# Arginyl-tRNA synthetase: what a good antibody interface looks like, mutation by mutation

The target is arginyl-tRNA synthetase from Bacillota, possibly just one domain of it: MDTKRTIAERIQTIVPELDQEQIVNLLEIPKNSDMGDLAFPAFSLARILRKAPQMIAADIAEKLDKTGFEKIEAVGPYINFFLDKKASLLMF

Starting antibody, heavy-chain then light-chain, each numbered straight through from its first residue: VH: DVQLQESGPSLVKPSQTLSLTCSVTGDSITSDSWSWIRKFPGNRLEYMGFVSSLGVTGYNPSLKSRISITRDTSKNQYYLDLNSVTTEDTATYYCANSLLDYWGQGTLVTVSA VL: DIVLTQSPATLSVTPGNSVSLSCRASQSVLDLLHWYQQKSHESPRLLIKYADELNSGIPSRFSGSGSGTDFTLSINSVETEDFGMYFCQQNYGSTITFGGGTKLEIK

Co-folded model of the target and the binder:
């Protein structure tokens, strides 16, 4: 039921170095709805993954299972999640 | 250790495509993300774009209509193509890894008639 | 794009003295600000990452400080091999950008 926990589980599959509670606590609600319903700051992973945040965001956004989301996109160091209201109702 | 080496022509005519190769040794190009940076006369550095470990690209908006970064994992190389060059594209071109802590030695490309 | 403004443009110093170089960001970049040295005919060399973390193999006379919009690179007791260009770089924004550079030269 929890969209944040769904995102955390999917991100952890890609980045097993983080636990799901860390990922949930890092998720933000963007002030601007053009930036999605939820956002994940990839700069939090830069020291762990030894990569630039923009590149981390691009790769994770590419790999993520997008089921239940209208779209998932990287913008700078952020991964932005856009919920699909009808798909979310059916899939979650 | 990781080593990067740029190669390609040193002279390109205006309106043509500037094409460069970066050869990576000491690691697989699928294990990191890779960048192109250029330095203009007068010491101004410009980040051009990247290709990620998964092959996803990101480009500087000032170049977006003209730039393409590709890779060939079987050759462990990645490439820069810059279309429709002008004399303002004269610069030293560098390849580098994702954190910009490993750089090639740079190659000067002059755009001149 | 996030603009990084470095000052001064040129800094003349006698070896043995200490200097500070400034980098100012047009908006907050948190601590995602890095410092490079480039000597003539060489590739850039990473000195400081994440505002204040000394890169492996860099002499301890180099240090960095700051967060948000105001950053400083300090060189304690400048040595002759330290002369050259210094650039700051941010990777917080949508586009990675560099500062205009500070030239460190012998007085």
């Amino acid at each position: 039921m929890d969209t944040k926990r769904t995102i955390a589980e999917r991100i952890q599959t890609i980045v097993p170095e983080l636990d799901q509670e860390q990922i949930v606590n890092l998720l933000e609600i963007p002030k601007n709805s053009d930036m999605g319903d939820l956002a994940f700051p990839a700069f939090s992973l830069a020291r762990i993954l030894r990569k630039a945040p923009q590149m981390i965001a691009a790769d994770i956004a590419e790999k993520l299972d997008k089921t239940g989301f209208e779209k998932i996109e990287a913008v700078g160091p952020y991964i932005n999640f856009f919920l699909d209201k009808k798909a979310s109702l059916l899939m979650f | 250790d990781v080593q990067l080496q740029e190669s390609g022509p040193s002279l390109v005519k205006p309106s043509q495509t500037l094409s460069l190769t970066c050869s990576v040794t000491g690691d697989s190009i699928t294990s990191d993300s890779w960048s192109w940076i250029r330095k203009f006369p007068g010491n101004r550095l410009e980040y051009m774009g990247f290709v990620s470990s998964l092959g996803v690209t990101g480009y500087n908006p000032s170049l977006k209509s003209r730039i393409s970064i590709t890779r060939d994992t079987s050759k462990n190389q990645y490439y820069l193509d810059l279309n429709s060059v002008t004399t303002e594209d004269t610069a030293t071109y560098y390849c580098a890894n994702s954190l910009l802590d490993y750089w090639g030695q740079g190659t000067l490309v002059t755009v001149s008639a | 794009d996030i603009v990084l403004t470095q000052s001064p443009a040129t800094l003349s110093v006698t070896p043995g003295n200490s200097v500070s170089l400034s980098c100012r960001a047009s908006q907050s970049v948190l601590d995602l600000l890095h410092w490079y040295q480039q000597k003539s005919h060489e590739s850039p060399r990473l000195l400081i990452k994440y505002a204040d973390e000394l890169n492996s193999g860099i002499p301890s006379r180099f240090s960095g400080s700051g967060s948000g919009t105001d950053f400083t690179l300090s060189i304690n007791s400048v040595e002759t091999e330290d002369f050259g260009m210094y650039f700051c770089q941010q990777n917080y924004g949508s586009t990675i950008t560099f500062g205009g550079g500070t030239k460190l030269e012998i007085k």

Nothing here was tested at the bench: the structures and the binding outcomes alike are model predictions.

## Round 1: heavy-chain L54R and S98M, light-chain Y92S

Predicted binding change for this trio against the starting antibody: a large decrease. The start stays the running best. In it, heavy-chain L54 (CDR-H2) packs on the target's D59, E62 and K63, heavy-chain S98 (CDR-H3) sits against M55, and light-chain Y92 (CDR-L3) covers F43. The variant gives no trustworthy interface to compare. One plausible factor is size: methionine is much bulkier than the serine it replaces at 98.

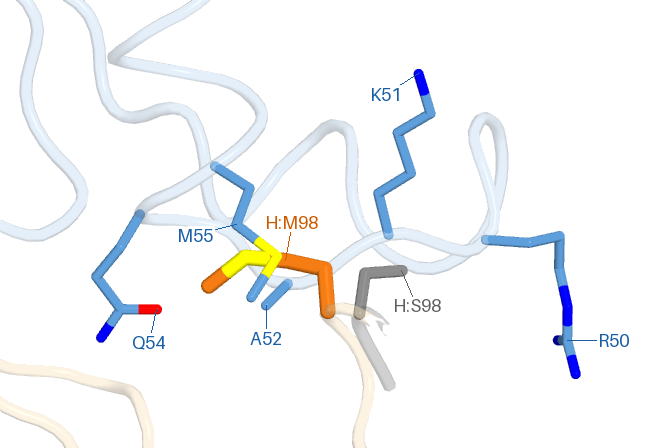
Heavy-chain S98M laid onto the earlier design's pose, old side chain gray, new one orange, and target residues R50, K51, A52, Q54 and M55 blue. Throughout, dashed lines are the polar contacts of just the one model drawn; the discussion ignores those that don't recur across predictions.

## Round 2: heavy-chain F50T and L54E

Carrying F50T and L54E, the complex is predicted to be far less stable than the running best, which doesn't change. Heavy-chain F50, in CDR-H2, packs on the target's Q54, M55 and A58; L54 lies over D59, E62 and K63. The new contacts can't be modelled reliably. Charge probably matters, since E54 would bring a negative side chain towards the acidic D59 and E62.

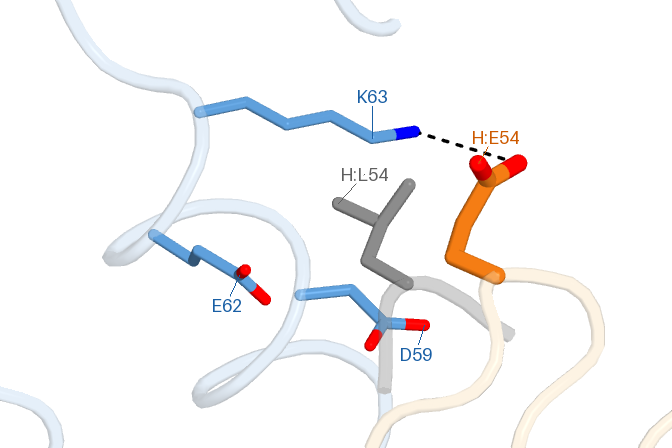
Heavy-chain L54E with target residues D59, E62 and K63.

## Round 3: heavy-chain L54S, light-chain N91F

The model calls this pair roughly neutral for binding, so neither mutation is carried forward. Heavy-chain S54 gives up leucine's packing on the target's D59, E62 and K63 but hydrogen-bonds to D59, through both its backbone and its side chain. Light-chain N91 (CDR-L3) packs on P53 and has a backbone hydrogen bond to Q54; F91 loses that bond and packs on A52 and P53. Gains and losses may simply offset each other.

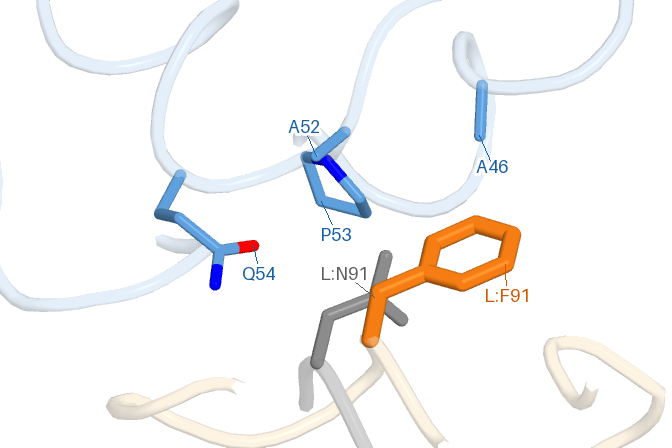
Light-chain N91F with target residues A46, A52, P53 and Q54.

## Round 4: heavy-chain S33Y and S98L, light-chain G93Y

Predicted binding worsens sharply, and the running best is still the start. Heavy-chain S33 (CDR-H1) and S98 both sit against the target's M55, while light-chain G93 (CDR-L3) hydrogen-bonds to Q54 through its backbone. No dependable contacts come out for the replacements. All three are much larger than what they replace, so crowding is a reasonable guess, though the round can't say which one hurts.

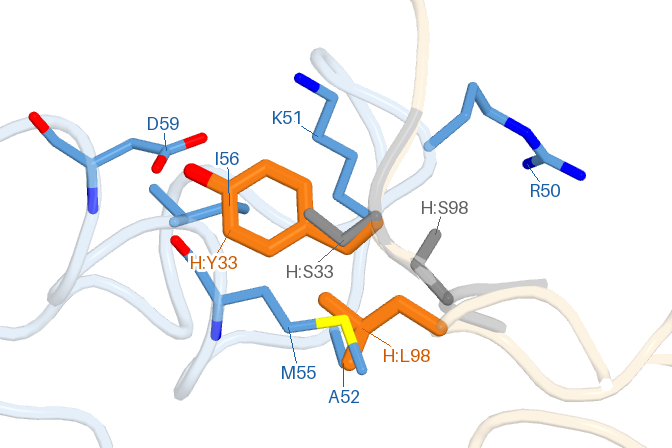
Heavy-chain S33Y and S98L laid onto the earlier design's pose, with target residues R50, K51, A52, M55, I56 and D59.

## Round 5: heavy-chain L54N, light-chain G93N

Predicted binding change: another large decrease, so the running best holds its place. Heavy-chain N54 replaces the leucine over the target's D59, E62 and K63, and light-chain N93 replaces the glycine whose backbone bonds to Q54. The modelled interface is too uncertain to read. Asparagine is polar, as serine is, so polarity alone doesn't explain the fall; the added side chain at 93 may be part of it.

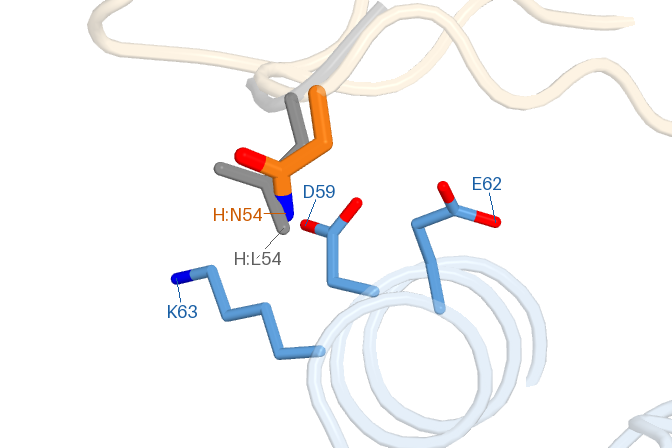
Heavy-chain L54N with target residues D59, E62 and K63.

## Round 6: light-chain Y92S and I96T

With these two CDR-L3 mutations, the complex is predicted to be about as stable as the running best, and they aren't kept. Y92 packs on the target's F43; S92 loses that and only grazes P77. I96 packs on Q54, whereas T96 hydrogen-bonds to it. Light-chain L32 picks up packing on P53, but N91 and G93 lose their backbone bonds to Q54. The likeliest reading is a trade of greasy contact for polar contact.

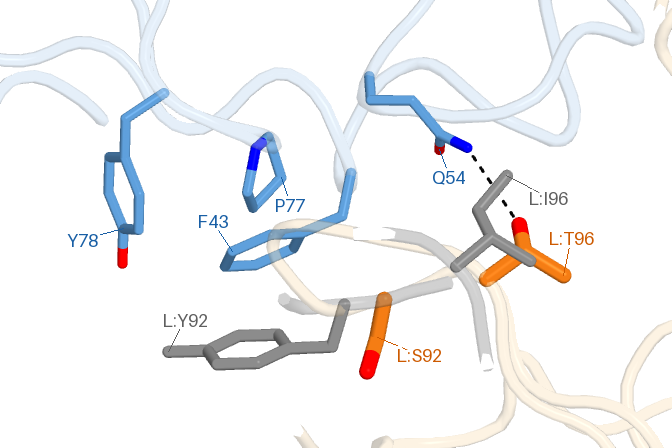
Light-chain Y92S and I96T with target residues F43, Q54, P77 and Y78.

## Round 7: light-chain N91D

On its own, N91D is predicted to boost binding, and it becomes the running best. D91 packs on the target's A52 and P53, where N91 had P53 and a backbone bond to Q54. Light-chain Y50 now also packs on R50, and the backbone bond to Q54 shifts from G93 to S94. A negative charge may suit a surface carrying R47, R50 and K51, although no salt bridge is modelled for D91 itself.

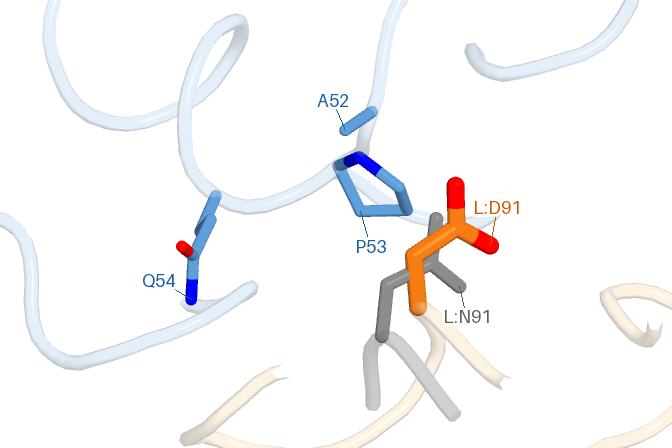
Light-chain N91D with target residues A52, P53 and Q54.

## Round 8: heavy-chain S33N and S53R

Predicted binding falls a long way, and the N91D design remains the running best. Heavy-chain S33 packs on the target's M55, and S53 (CDR-H2) hydrogen-bonds to D59. Arginine near an aspartate looks attractive on paper, yet the model finds no clear placement for either new side chain. Both are larger than serine, which may be the trouble, but the contacts can't settle it.

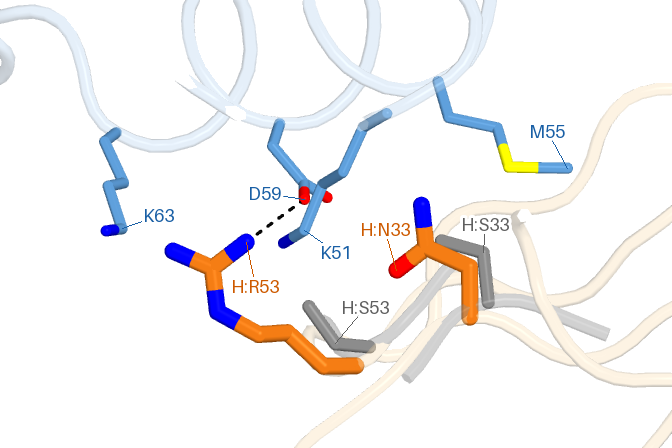
Heavy-chain S53R and S33N with target residues K51, M55, D59 and K63.

## Round 9: heavy-chain L54S, light-chain L32F

Predicted binding change: an increase, and both mutations join N91D in the running best. Heavy-chain S54 again swaps leucine's packing for hydrogen bonds to the target's D59. Light-chain F32 (CDR-L1) keeps L32's packing on F43 and A46 and adds P53. Heavy-chain S53 gains a bond to K51, while light-chain Y50 and E53 lose contacts with R47 and R50. The larger aromatic ring probably covers this hydrophobic patch better, but the pair isn't separated.

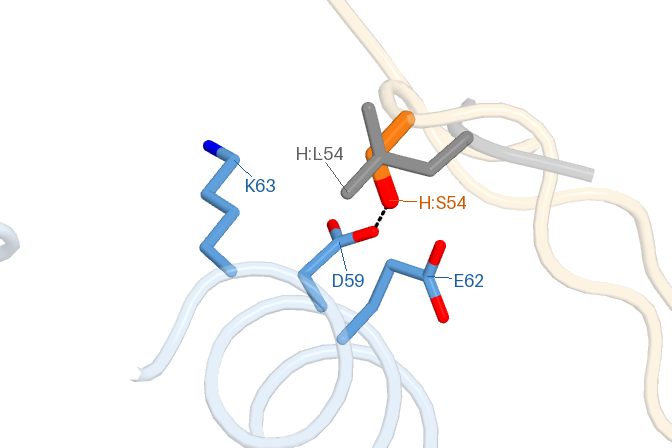
Heavy-chain L54S with target residues D59, E62 and K63.

## Round 10: light-chain Y92H and S94N

The complex carrying Y92H and S94N is predicted to match the running best in stability, so neither is adopted. H92 still packs on the target's F43, as one aromatic ring can stand in for another. N94 packs on G76, where S94 had only a marginal touch. D91 and G93 gain backbone bonds to Q54, and Y50 packs on A46, but light-chain L30 lets go of F43.

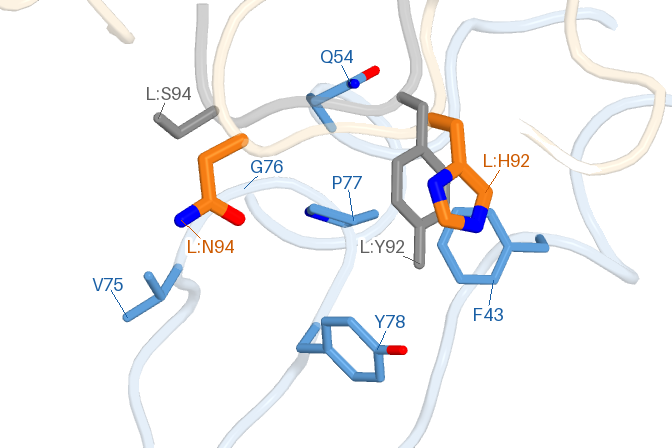
Light-chain Y92H and S94N with target residues F43, Q54, V75, G76, P77 and Y78.

## Round 11: heavy-chain S54K, light-chain Y50W

This pair is predicted to compromise binding, and the running best stands. Heavy-chain K54 loses both bonds to the target's D59 and ends up beside K63, where two positive charges probably repel. Light-chain W50 (CDR-L2) actually touches more than Y50 did, reaching A46, R47 and R50. Elsewhere, though, heavy-chain S53 loses K51 and light-chain E53 loses its salt bridge with R47.

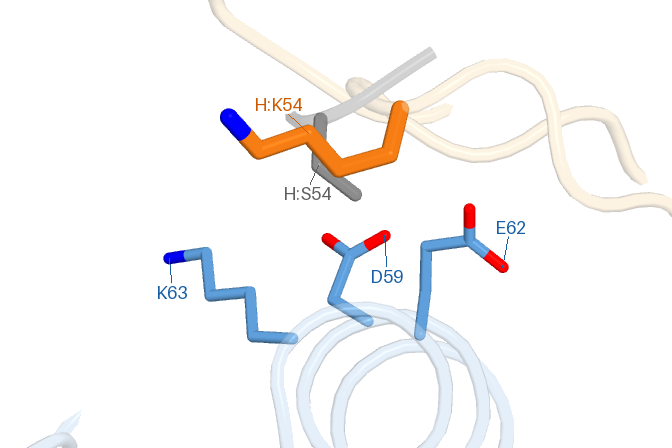
Heavy-chain S54K with target residues D59, E62 and K63.

## Round 12: light-chain L30E and Y92H

Predicted binding improves, and both mutations are carried forward. Light-chain E30 (CDR-L1) hardly contacts the target's F43, which L30 had packed on, while H92 keeps Y92's packing there. D91 and G93 gain backbone bonds to Q54, and I96 packs on it. Y92H came out even alongside S94N, so L30E may matter here; an extra acid next to D31, which pairs with R47, is a plausible fit.

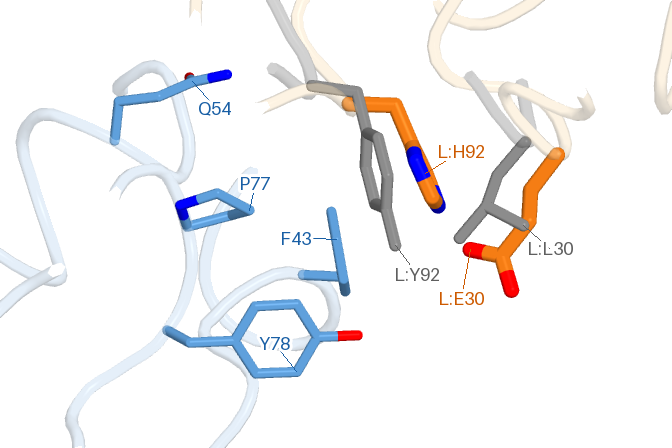
Light-chain Y92H and L30E with target residues F43, Q54, P77 and Y78.

## Round 13: heavy-chain F50R, light-chain E30D

Predicted binding change: a large decrease, with nothing kept. Heavy-chain F50 packs on the target's Q54, M55 and A58, and light-chain E30 barely meets F43. The variant's interface isn't modelled with any confidence. E30D preserves the charge, so the loss of the aromatic ring at 50 is the likelier culprit, though the two weren't tried apart.

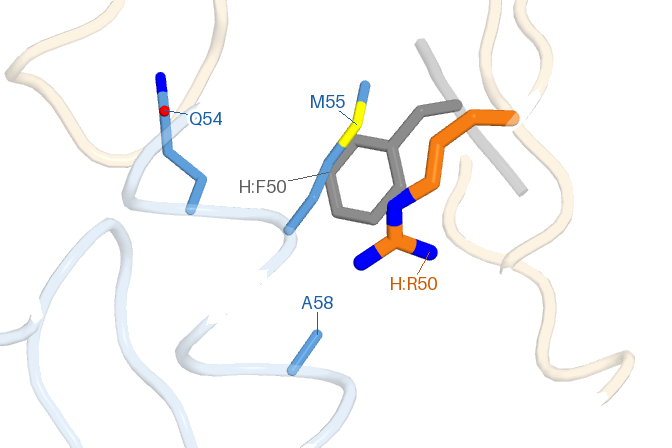
Heavy-chain F50R with target residues Q54, M55 and A58.

## Round 14: heavy-chain D32N and L99N, light-chain S94N

With all three in place, the complex is predicted to be more stable than the running best, and it takes over. Heavy-chain N32 (CDR-H1) still only brushes the target's K51. N99 (CDR-H3) keeps R50 but drops K51, and light-chain N94 packs on G76. Heavy-chain S98 gains a backbone-to-backbone bond with A52, and light-chain K49 no longer crowds R50. Relief from that like-charge pairing may help; no single mutation can claim the gain.

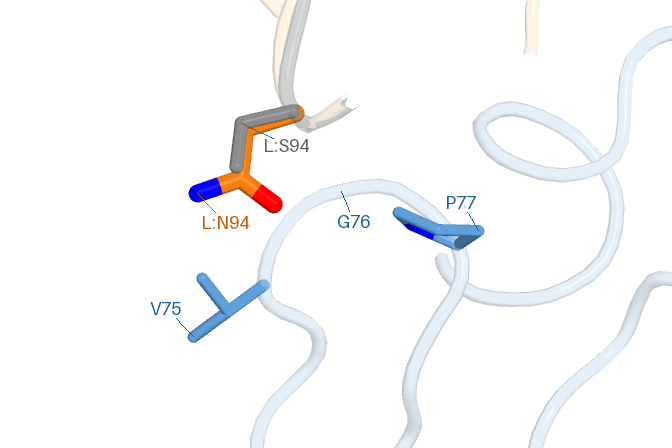
Light-chain S94N with target residues V75, G76 and P77.

## Round 15: heavy-chain S98L, light-chain G93R

The model has this pair strongly compromising binding, so the running best is unchanged. Heavy-chain S98 now does a lot: its side chain hydrogen-bonds to the backbone of the target's R50, it packs on K51, and its backbone bonds to A52. Light-chain G93 holds Q54 through its backbone. The variant's own contacts are unclear, but leucine can't make a side-chain hydrogen bond.

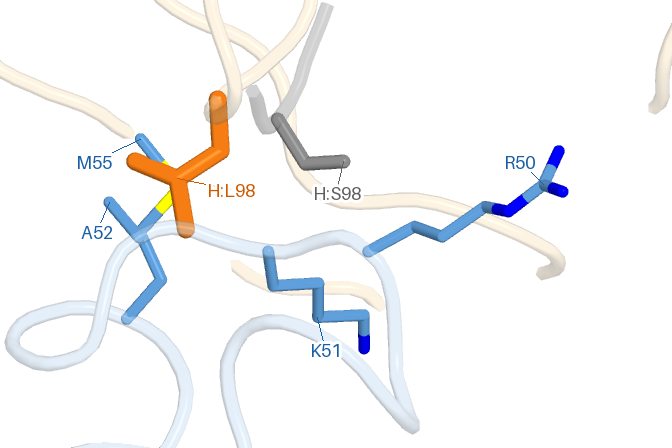
Heavy-chain S98L laid onto the earlier design's pose, with target residues R50, K51, A52 and M55.

## Round 16: light-chain H92F and N94E

Predicted binding drops heavily, and the running best stays put. F92 still packs on the target's F43. E94 moves from G76 to V75, a poor match for a charged side chain, and light-chain F32 loses A46. Those changes look too small to explain such a large fall.

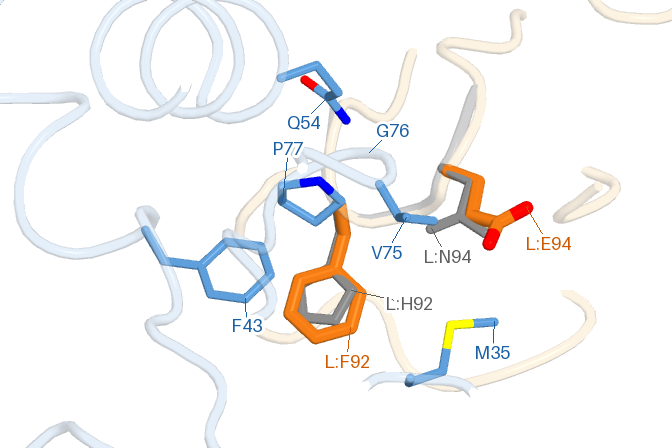
Light-chain N94E and H92F with target residues M35, F43, Q54, V75, G76 and P77.

The overall best is the design from Round 14, predicted to bind far better than the start: VH: DVQLQESGPSLVKPSQTLSLTCSVTGDSITSNSWSWIRKFPGNRLEYMGFVSSSGVTGYNPSLKSRISITRDTSKNQYYLDLNSVTTEDTATYYCANSNLDYWGQGTLVTVSA VL: DIVLTQSPATLSVTPGNSVSLSCRASQSVEDFLHWYQQKSHESPRLLIKYADELNSGIPSRFSGSGSGTDFTLSINSVETEDFGMYFCQQDHGNTITFGGGTKLEIK

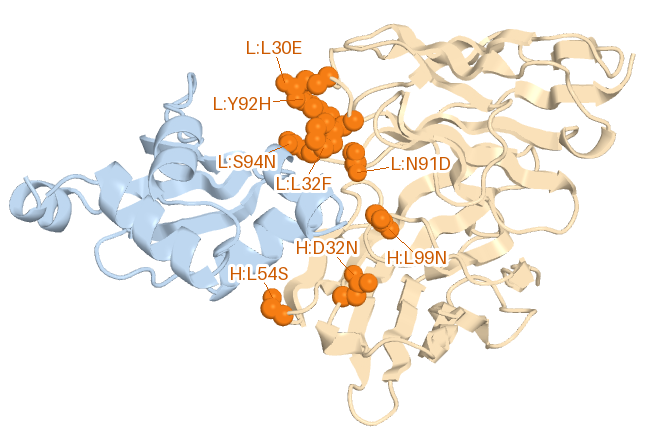
The whole final complex, target pale blue and binder pale orange, with the side chains that differ from the start as orange spheres.

## What this target wants from a binder

On the heavy-chain, the predictions favor keeping F50 as an aromatic against the target's Q54, M55 and A58; threonine and arginine both came with large losses, always in company. They favor small residues at S33 and S98, where every larger replacement fell badly, again never alone. At 54, serine bonding to D59 is the best supported choice, while charged residues and asparagine all sat in losing combinations.

On the light-chain, D91 has the clearest support, because it was tried alone. Aromatics at 32 and 92 suit the patch around F43, though serine at 92 once broke even and phenylalanine there sat in a losing pair. D31 and E53 supply acids for R47. G93 is best left as glycine, with its backbone facing Q54, and N94 looks better than a glutamate near V75 and G76.

In short, the predictions favor small polar residues near D59 and the R50 to A52 loop, aromatics over F43 and M55, and acids near R47. They argue against bulk at tight serine and glycine positions, and against lysine beside K63.